The binder covered a patch of proteasome assembly chaperone 4 from Anthozoa where a strand and the loop following it lie beside a helix. This surface offered several leucines, flanked by glutamines and charged side chains. The binder was a nanobody of 119 residues.

Target sequence: MENERQSNGETALSINGKVPVPAECKFTLHTFSDTLLDQKVHFQILKMTDSLYVWIGTSPEMDALAVAMCTKYDPVPSVVNLIGSKADLSSTTLAQRLAKKTNKQCFVSYNIPTENMLLGLVEQRINQEIKEKPQLF

Starting nanobody: QVQLQESGGGLVQAGGSLRLSCAASGTDPDYNGTGWYRQAPGKQREWVAGILNSGTIYYADFVKGRFTISRDNAKNTVFLQMNSLKPEDTAVYYCNRGRTFSRSEPGPWGKGTQVTVSS

All structures, and the effect of every substitution, were computed rather than measured. Residues were numbered sequentially along each chain, not by an antibody scheme. Those of the target are labelled as such, and all others belong to the binder.

The first candidate introduced R99Y/T100S/R103S into CDR3. R99 had grazed target L36, L121, Q124 and Q128, T100 had rested on target L36 with a main-chain hydrogen bond to target L37, and R103 had brushed target D38. There was reason to expect that these substitutions made binding weaker. Y99 lay against target Q128, but S100 kept only glancing contacts, and S102 lost its hydrogen bond to target T35. A looser hold on the strand and loop may have outweighed the added helix contact.

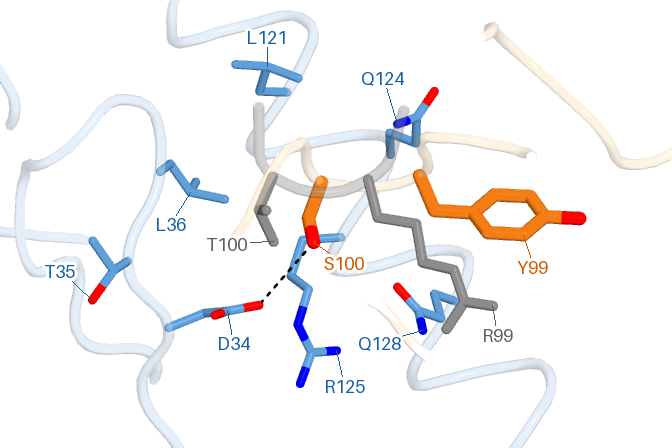
T100S and R99Y near target L36, Q124 and Q128, with old side chains in gray, new ones in orange and target residues in blue. In every panel, a dashed line is a polar contact in that particular model; a bond that most other predictions lack is treated as absent in the text.

G33S/S102R/S104F was also made in the starting design. S102 had contacted target T35 and D38 and hydrogen-bonded to the backbone of the former, while G33 and S104 had just reached target Q124 and T35, respectively. The combination produced a predicted loss in binding. The complex could not be modelled reliably, so no contact could be blamed.

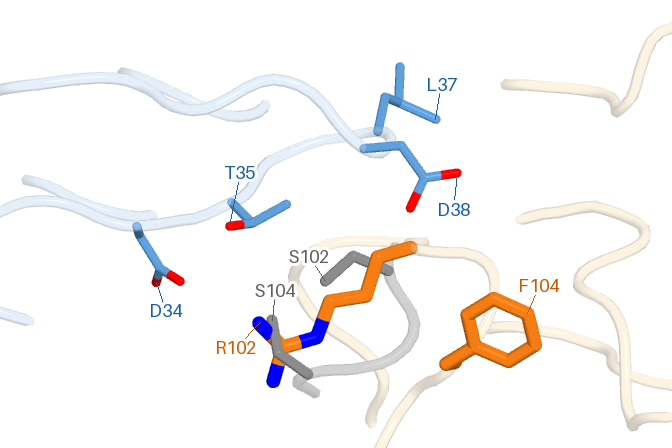
S102R and S104F with target D34, T35, L37 and D38.

N32K/S102H/S104L changed the same two serines along with N32 of CDR1, which had leaned on target Q124. The computed effect on binding was strongly negative. No dependable arrangement of the chains emerged, leaving the cause unresolved.

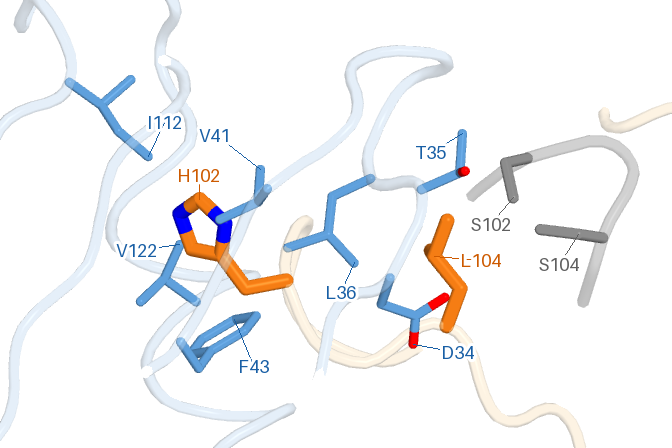
S102H and S104L, laid onto the earlier design's pose, near target D34, T35 and L36.

D28N/G98Y/T100P altered a CDR1 aspartate that had formed a salt bridge with target K131, a CDR3 glycine whose backbone had bonded to target Q124, and the threonine beside target L36. This variant was predicted to bind far less tightly than the starting design. Its placement was uncertain, although the lost charge at position 28 and proline's lack of a backbone NH were plausible liabilities.

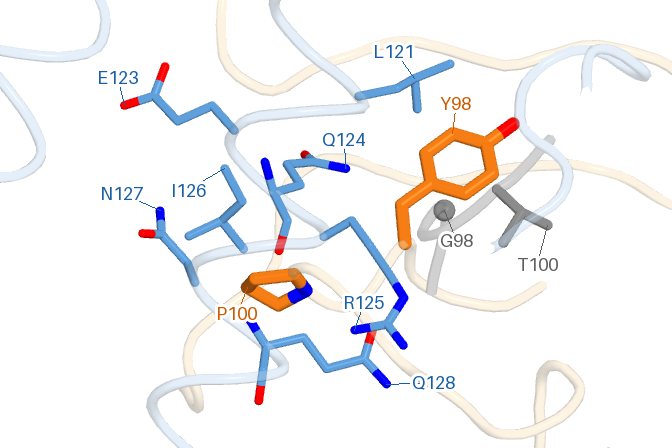
T100P and G98Y, superposed on the earlier design's pose, near target L121, Q124, R125 and Q128.

R99F/T100S/S102K replaced the loosely engaged R99 and the two residues hydrogen-bonded to the backbone of target L37 and T35. As far as modelled binding went, it was highly detrimental. Without a trustworthy structure, the role of each substitution remained unknown.

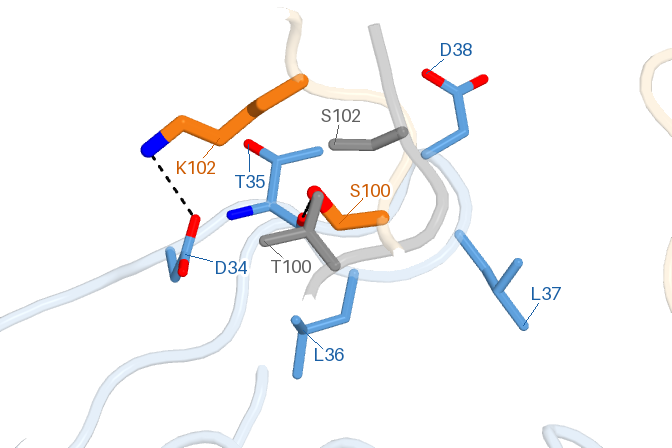
T100S and S102K beside target residues D34 to D38.

N53D/R99Y/S102N again changed R99, which had skimmed the target helix, and S102, which had bonded to target T35. N53, in CDR2, had made no lasting contact. Under these substitutions, predicted affinity went up, and the candidate replaced the starting nanobody as the best design so far.

Y99 lay across target Q124, R125 and Q128 and hydrogen-bonded to the last of these, while N102 bonded to the backbone of target T35, L37 and D38. L52 and Y58 of CDR2 gained contact with target L121, D53 stayed unengaged, and G98 lost its bond to target Q124. The tyrosine ring probably suited the long side chains of the helix, and the asparagine amide, both a donor and an acceptor, probably suited the exposed backbone. Neither was isolated, however, and R99Y had also been part of the weaker first candidate.

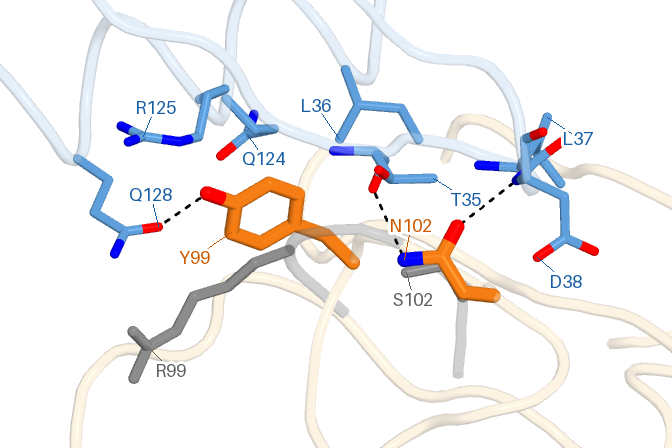
S102N and R99Y with target T35, L37, D38, Q124, R125 and Q128.

P29W/R103S/S104D was added to that design. There, R103 had formed a salt bridge and a backbone hydrogen bond with target D38, whereas P29 in CDR1 and S104 had no consistent partner. There was reason to expect stronger binding, and all three substitutions were carried forward. S103 hydrogen-bonded to target D38 through both backbone and side chain. Yet the salt bridge was gone, W29 found no steady contact, and D104 brought a negative charge close to target D38, so the contacts did not readily explain the gain.

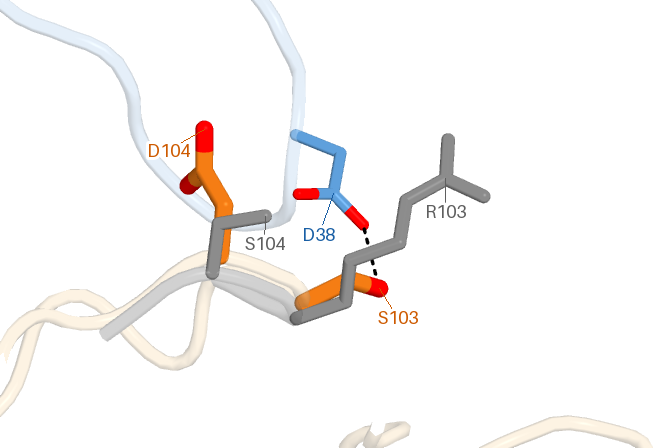
R103S and S104D next to target D38.

D30Q/F101N/D104S changed a CDR1 aspartate paired with target K131, a CDR3 phenylalanine seated against target L37 and L121, and the aspartate near target D38. Introduced into the best design so far, it produced a large loss in predicted binding. No reliable pose was obtained. A small polar amide would be expected to cover two leucines poorly, though removing the charge at position 30 could also have mattered.

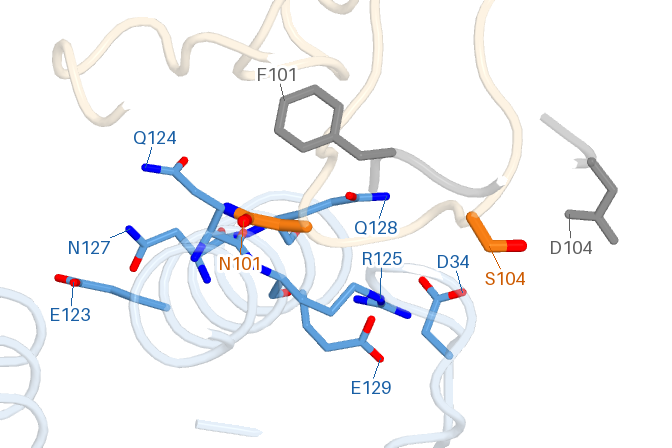
F101N and D104S, laid onto the earlier design's pose, with target D34, Q124, R125 and Q128.

L52Q/Y58F/F101Y altered three residues that had all touched target L121, two from CDR2 and one from CDR3. Its effect on computed binding was strongly negative. The new contacts could not be assigned with confidence. Polar groups at positions 52 and 101 may have been ill suited to the leucine surface, but the loss of the Y58 hydroxyl could not be separated from them.

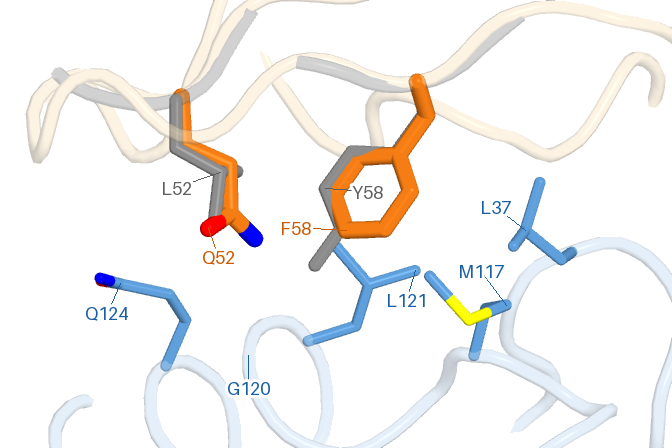
L52Q and Y58F, superposed on the earlier design's pose, near target L37, M117, G120 and L121.

D30Y/Y99L/D104S replaced the partner of target K131, the tyrosine spanning target Q124, R125 and Q128, and the aspartate beside target D38. The variant was predicted to bind much less tightly than the best design so far. The binder shifted, Y30 touched target K131 without a salt bridge, L99 only skimmed the surface, and N102 lost its bond to target L37. Relief of the like-charge pairing apparently could not offset a poorer fit to the helix.

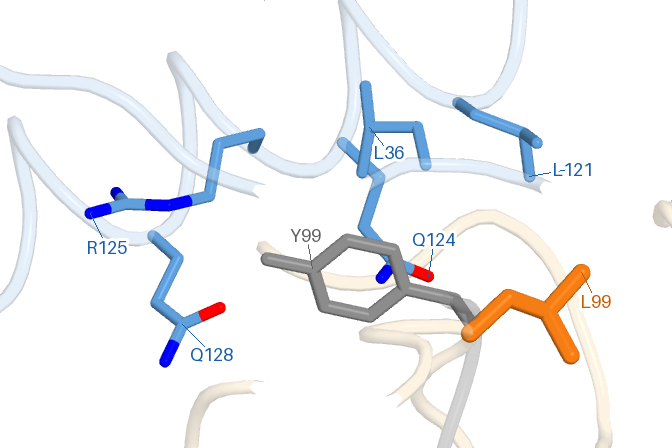
Y99L among target L36, L121, Q124, R125 and Q128.

Y99R/T100L/N102S restored the starting residues at position 99, on the target helix, and position 102, on the target backbone, and changed the threonine against target L36. For predicted binding, this was highly detrimental. R99 rested only on target Q128, and L100 kept the main-chain bond but lay against target D34. S102 made little contact, and S103 let go of target D38. The design had probably lost grip on both helix and loop.

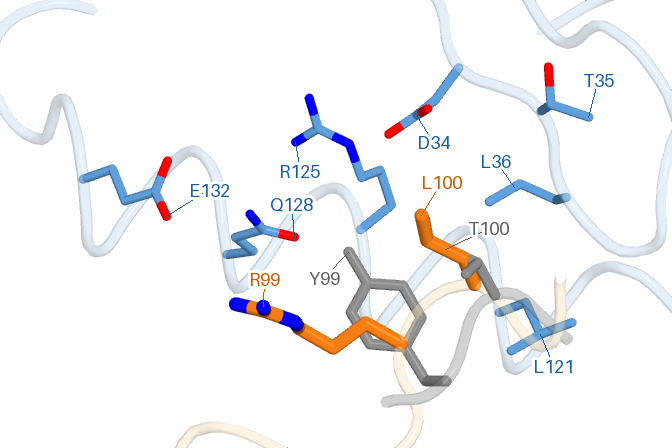
Y99R and T100L with target D34, L36, R125 and Q128.

W29F/Y99R/T100L repeated two of those substitutions, at the contacts with the target helix and target L36, but kept N102 and changed the unengaged W29. Modelled affinity went down sharply. In a shifted pose, R99 hydrogen-bonded to target Q128 and formed a salt bridge with target D34, but sat near the like charge of target R125. L100 turned to target L121, and the main-chain bond to target L37 disappeared, as did the bond from N102 to target T35. The new salt bridge seemed a poor exchange for these backbone interactions.

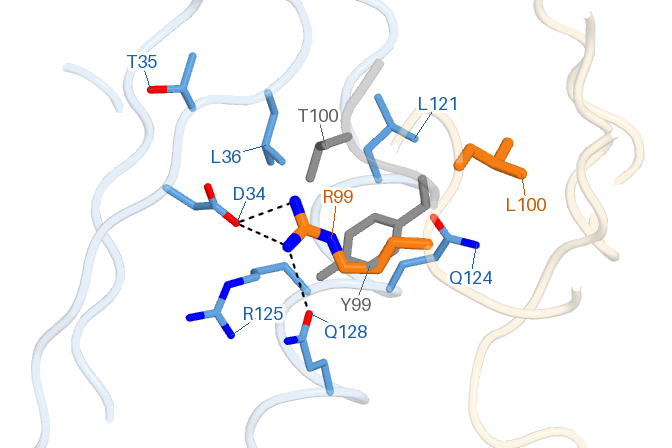
Y99R and T100L near target D34, L121, Q124, R125 and Q128.

Y31S/Y58F/Y99Q substituted three tyrosines facing the target helix: Y31 of CDR1 on target Q128, Y58 on target L121, and Y99 on target Q124, R125 and Q128. There was reason to expect far weaker binding. The complex was too uncertain to interpret, although removing two rings from around target Q128 might have left the helix poorly covered.

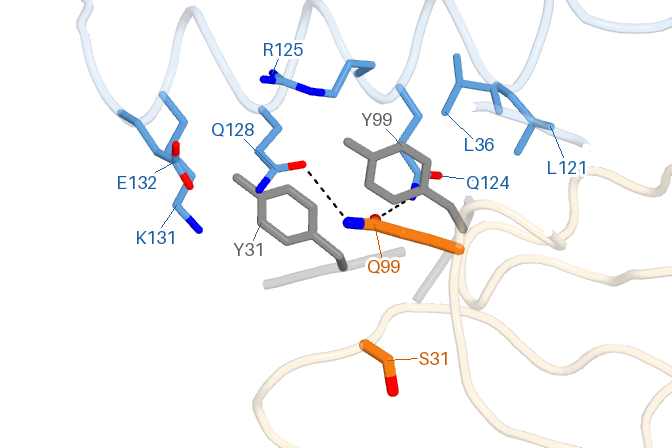
Y99Q and Y31S with target Q124, R125, Q128 and K131.

D30Y/Y99S/N102R changed the residues that had bonded to target K131, to target Q128, and to the backbone of target T35, L37 and D38. It produced a large computed loss in binding. The nanobody moved, with Y30 against target I130 and K131, and S99 scarcely in contact. R102 paired with target D34 while approaching the positive target R125, and T100 lost its main-chain bond. The new contacts appeared not to compensate for release of the target loop.

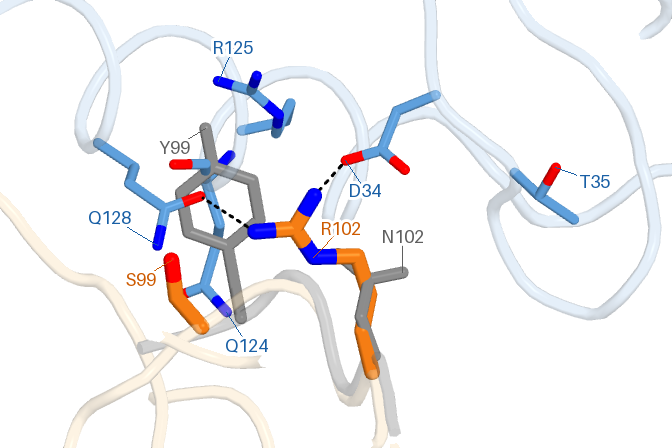
N102R and Y99S near target D34, R125 and Q128, with the old binder laid onto the new pose.

Y99L/T100L/N102S replaced the CDR3 residues that had lain on the target helix, on target L36 and along the neighbouring target backbone. The predicted effect on binding was strongly negative. The pose changed, and L99 covered the same helix residues as tyrosine had, without the hydrogen bond. L100 moved to target Q124, S102 bonded to target D34, and S103 parted from target D38. Withdrawal of CDR3 from the target loop was again a likely contributor.

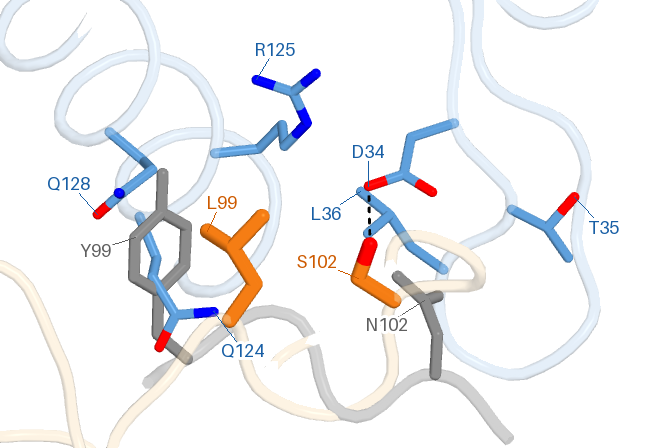
Y99L and N102S near target D34, Q124, R125 and Q128, with the old binder superposed on the new pose.

D30N/N32K/D104E involved the salt bridge to target K131, a now marginal contact with target Q124, and the charge beside target D38. This variant was expected to bind far less tightly than the best design so far. N30 only brushed target K131, the backbone of K32 bonded to target Q124, and E104 had no stable partner. Loss of the salt bridge was the most visible explanation, but N32K had also appeared in an earlier, much weaker candidate.

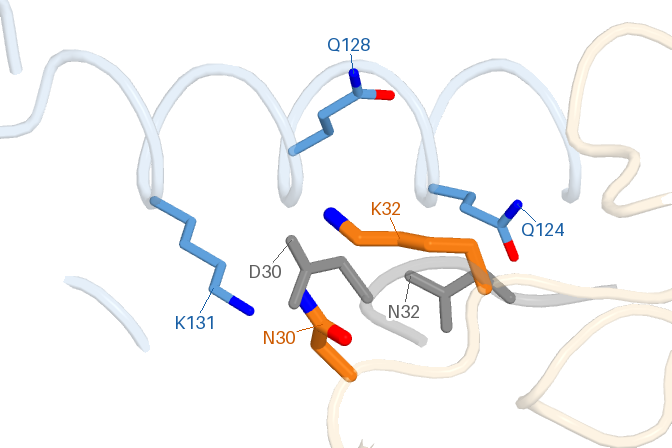
N32K and D30N beside target Q124, Q128 and K131.

N32L/Y99P/S103Y changed the asparagine grazing target Q124, the tyrosine on the target helix and the serine bonded to target D38. As far as predicted binding went, it was highly detrimental. L32 remained marginal, P99 kept the helix packing without the bond to target Q128, and Y103 made no lasting contact. The missing hydrogen bonds may have been responsible, as may proline's constraint on CDR3.

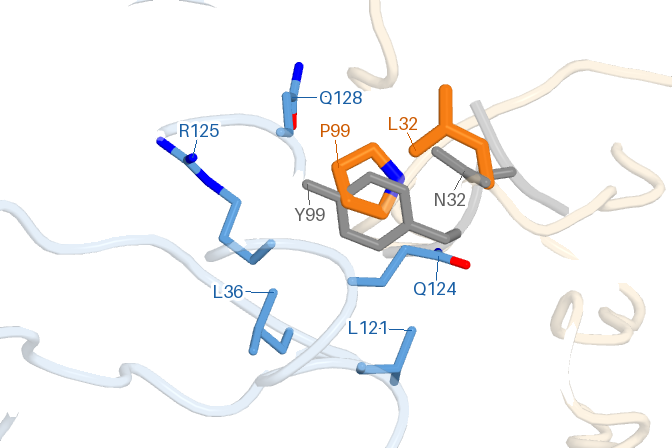
Y99P and N32L with target L121, Q124, R125 and Q128.

The best design overall was the seventh candidate, which carried P29W/N53D/R99Y/S102N/R103S/S104D. It was predicted to bind far better than the starting nanobody, with an interface modelled at moderate confidence.

Final nanobody: QVQLQESGGGLVQAGGSLRLSCAASGTDWDYNGTGWYRQAPGKQREWVAGILDSGTIYYADFVKGRFTISRDNAKNTVFLQMNSLKPEDTAVYYCNRGYTFNSDEPGPWGKGTQVTVSS

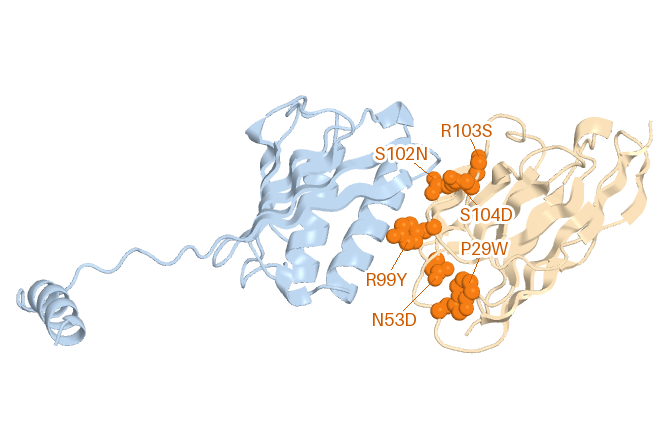
The whole final complex, with the target in pale blue, the binder in pale orange and side chains that differ from the start as orange spheres.

Taken together, the predictions favored a binder whose CDR3 held the target's helix and its strand and loop at once, although no substitution was tested alone. On the helix, they favored tyrosine at position 99, which combined broad packing with a hydrogen bond to target Q128, supported by Y31 and by an acidic residue at position 30 opposite target K131. Over target L37 and L121, they favored keeping the hydrophobic and aromatic cover of W47, L52, Y58 and F101. Along the strand and loop, they favored compact polar residues: threonine at 100 and asparagine at 102 for the target backbone, and serine at 103 for target D38. The contacts suggested no benefit from W29, D53 or D104. The predictions disfavored combinations that replaced Y99 or T100, neutralized D30, added polarity over the leucines or put large or basic side chains at position 102, even where new contacts formed elsewhere.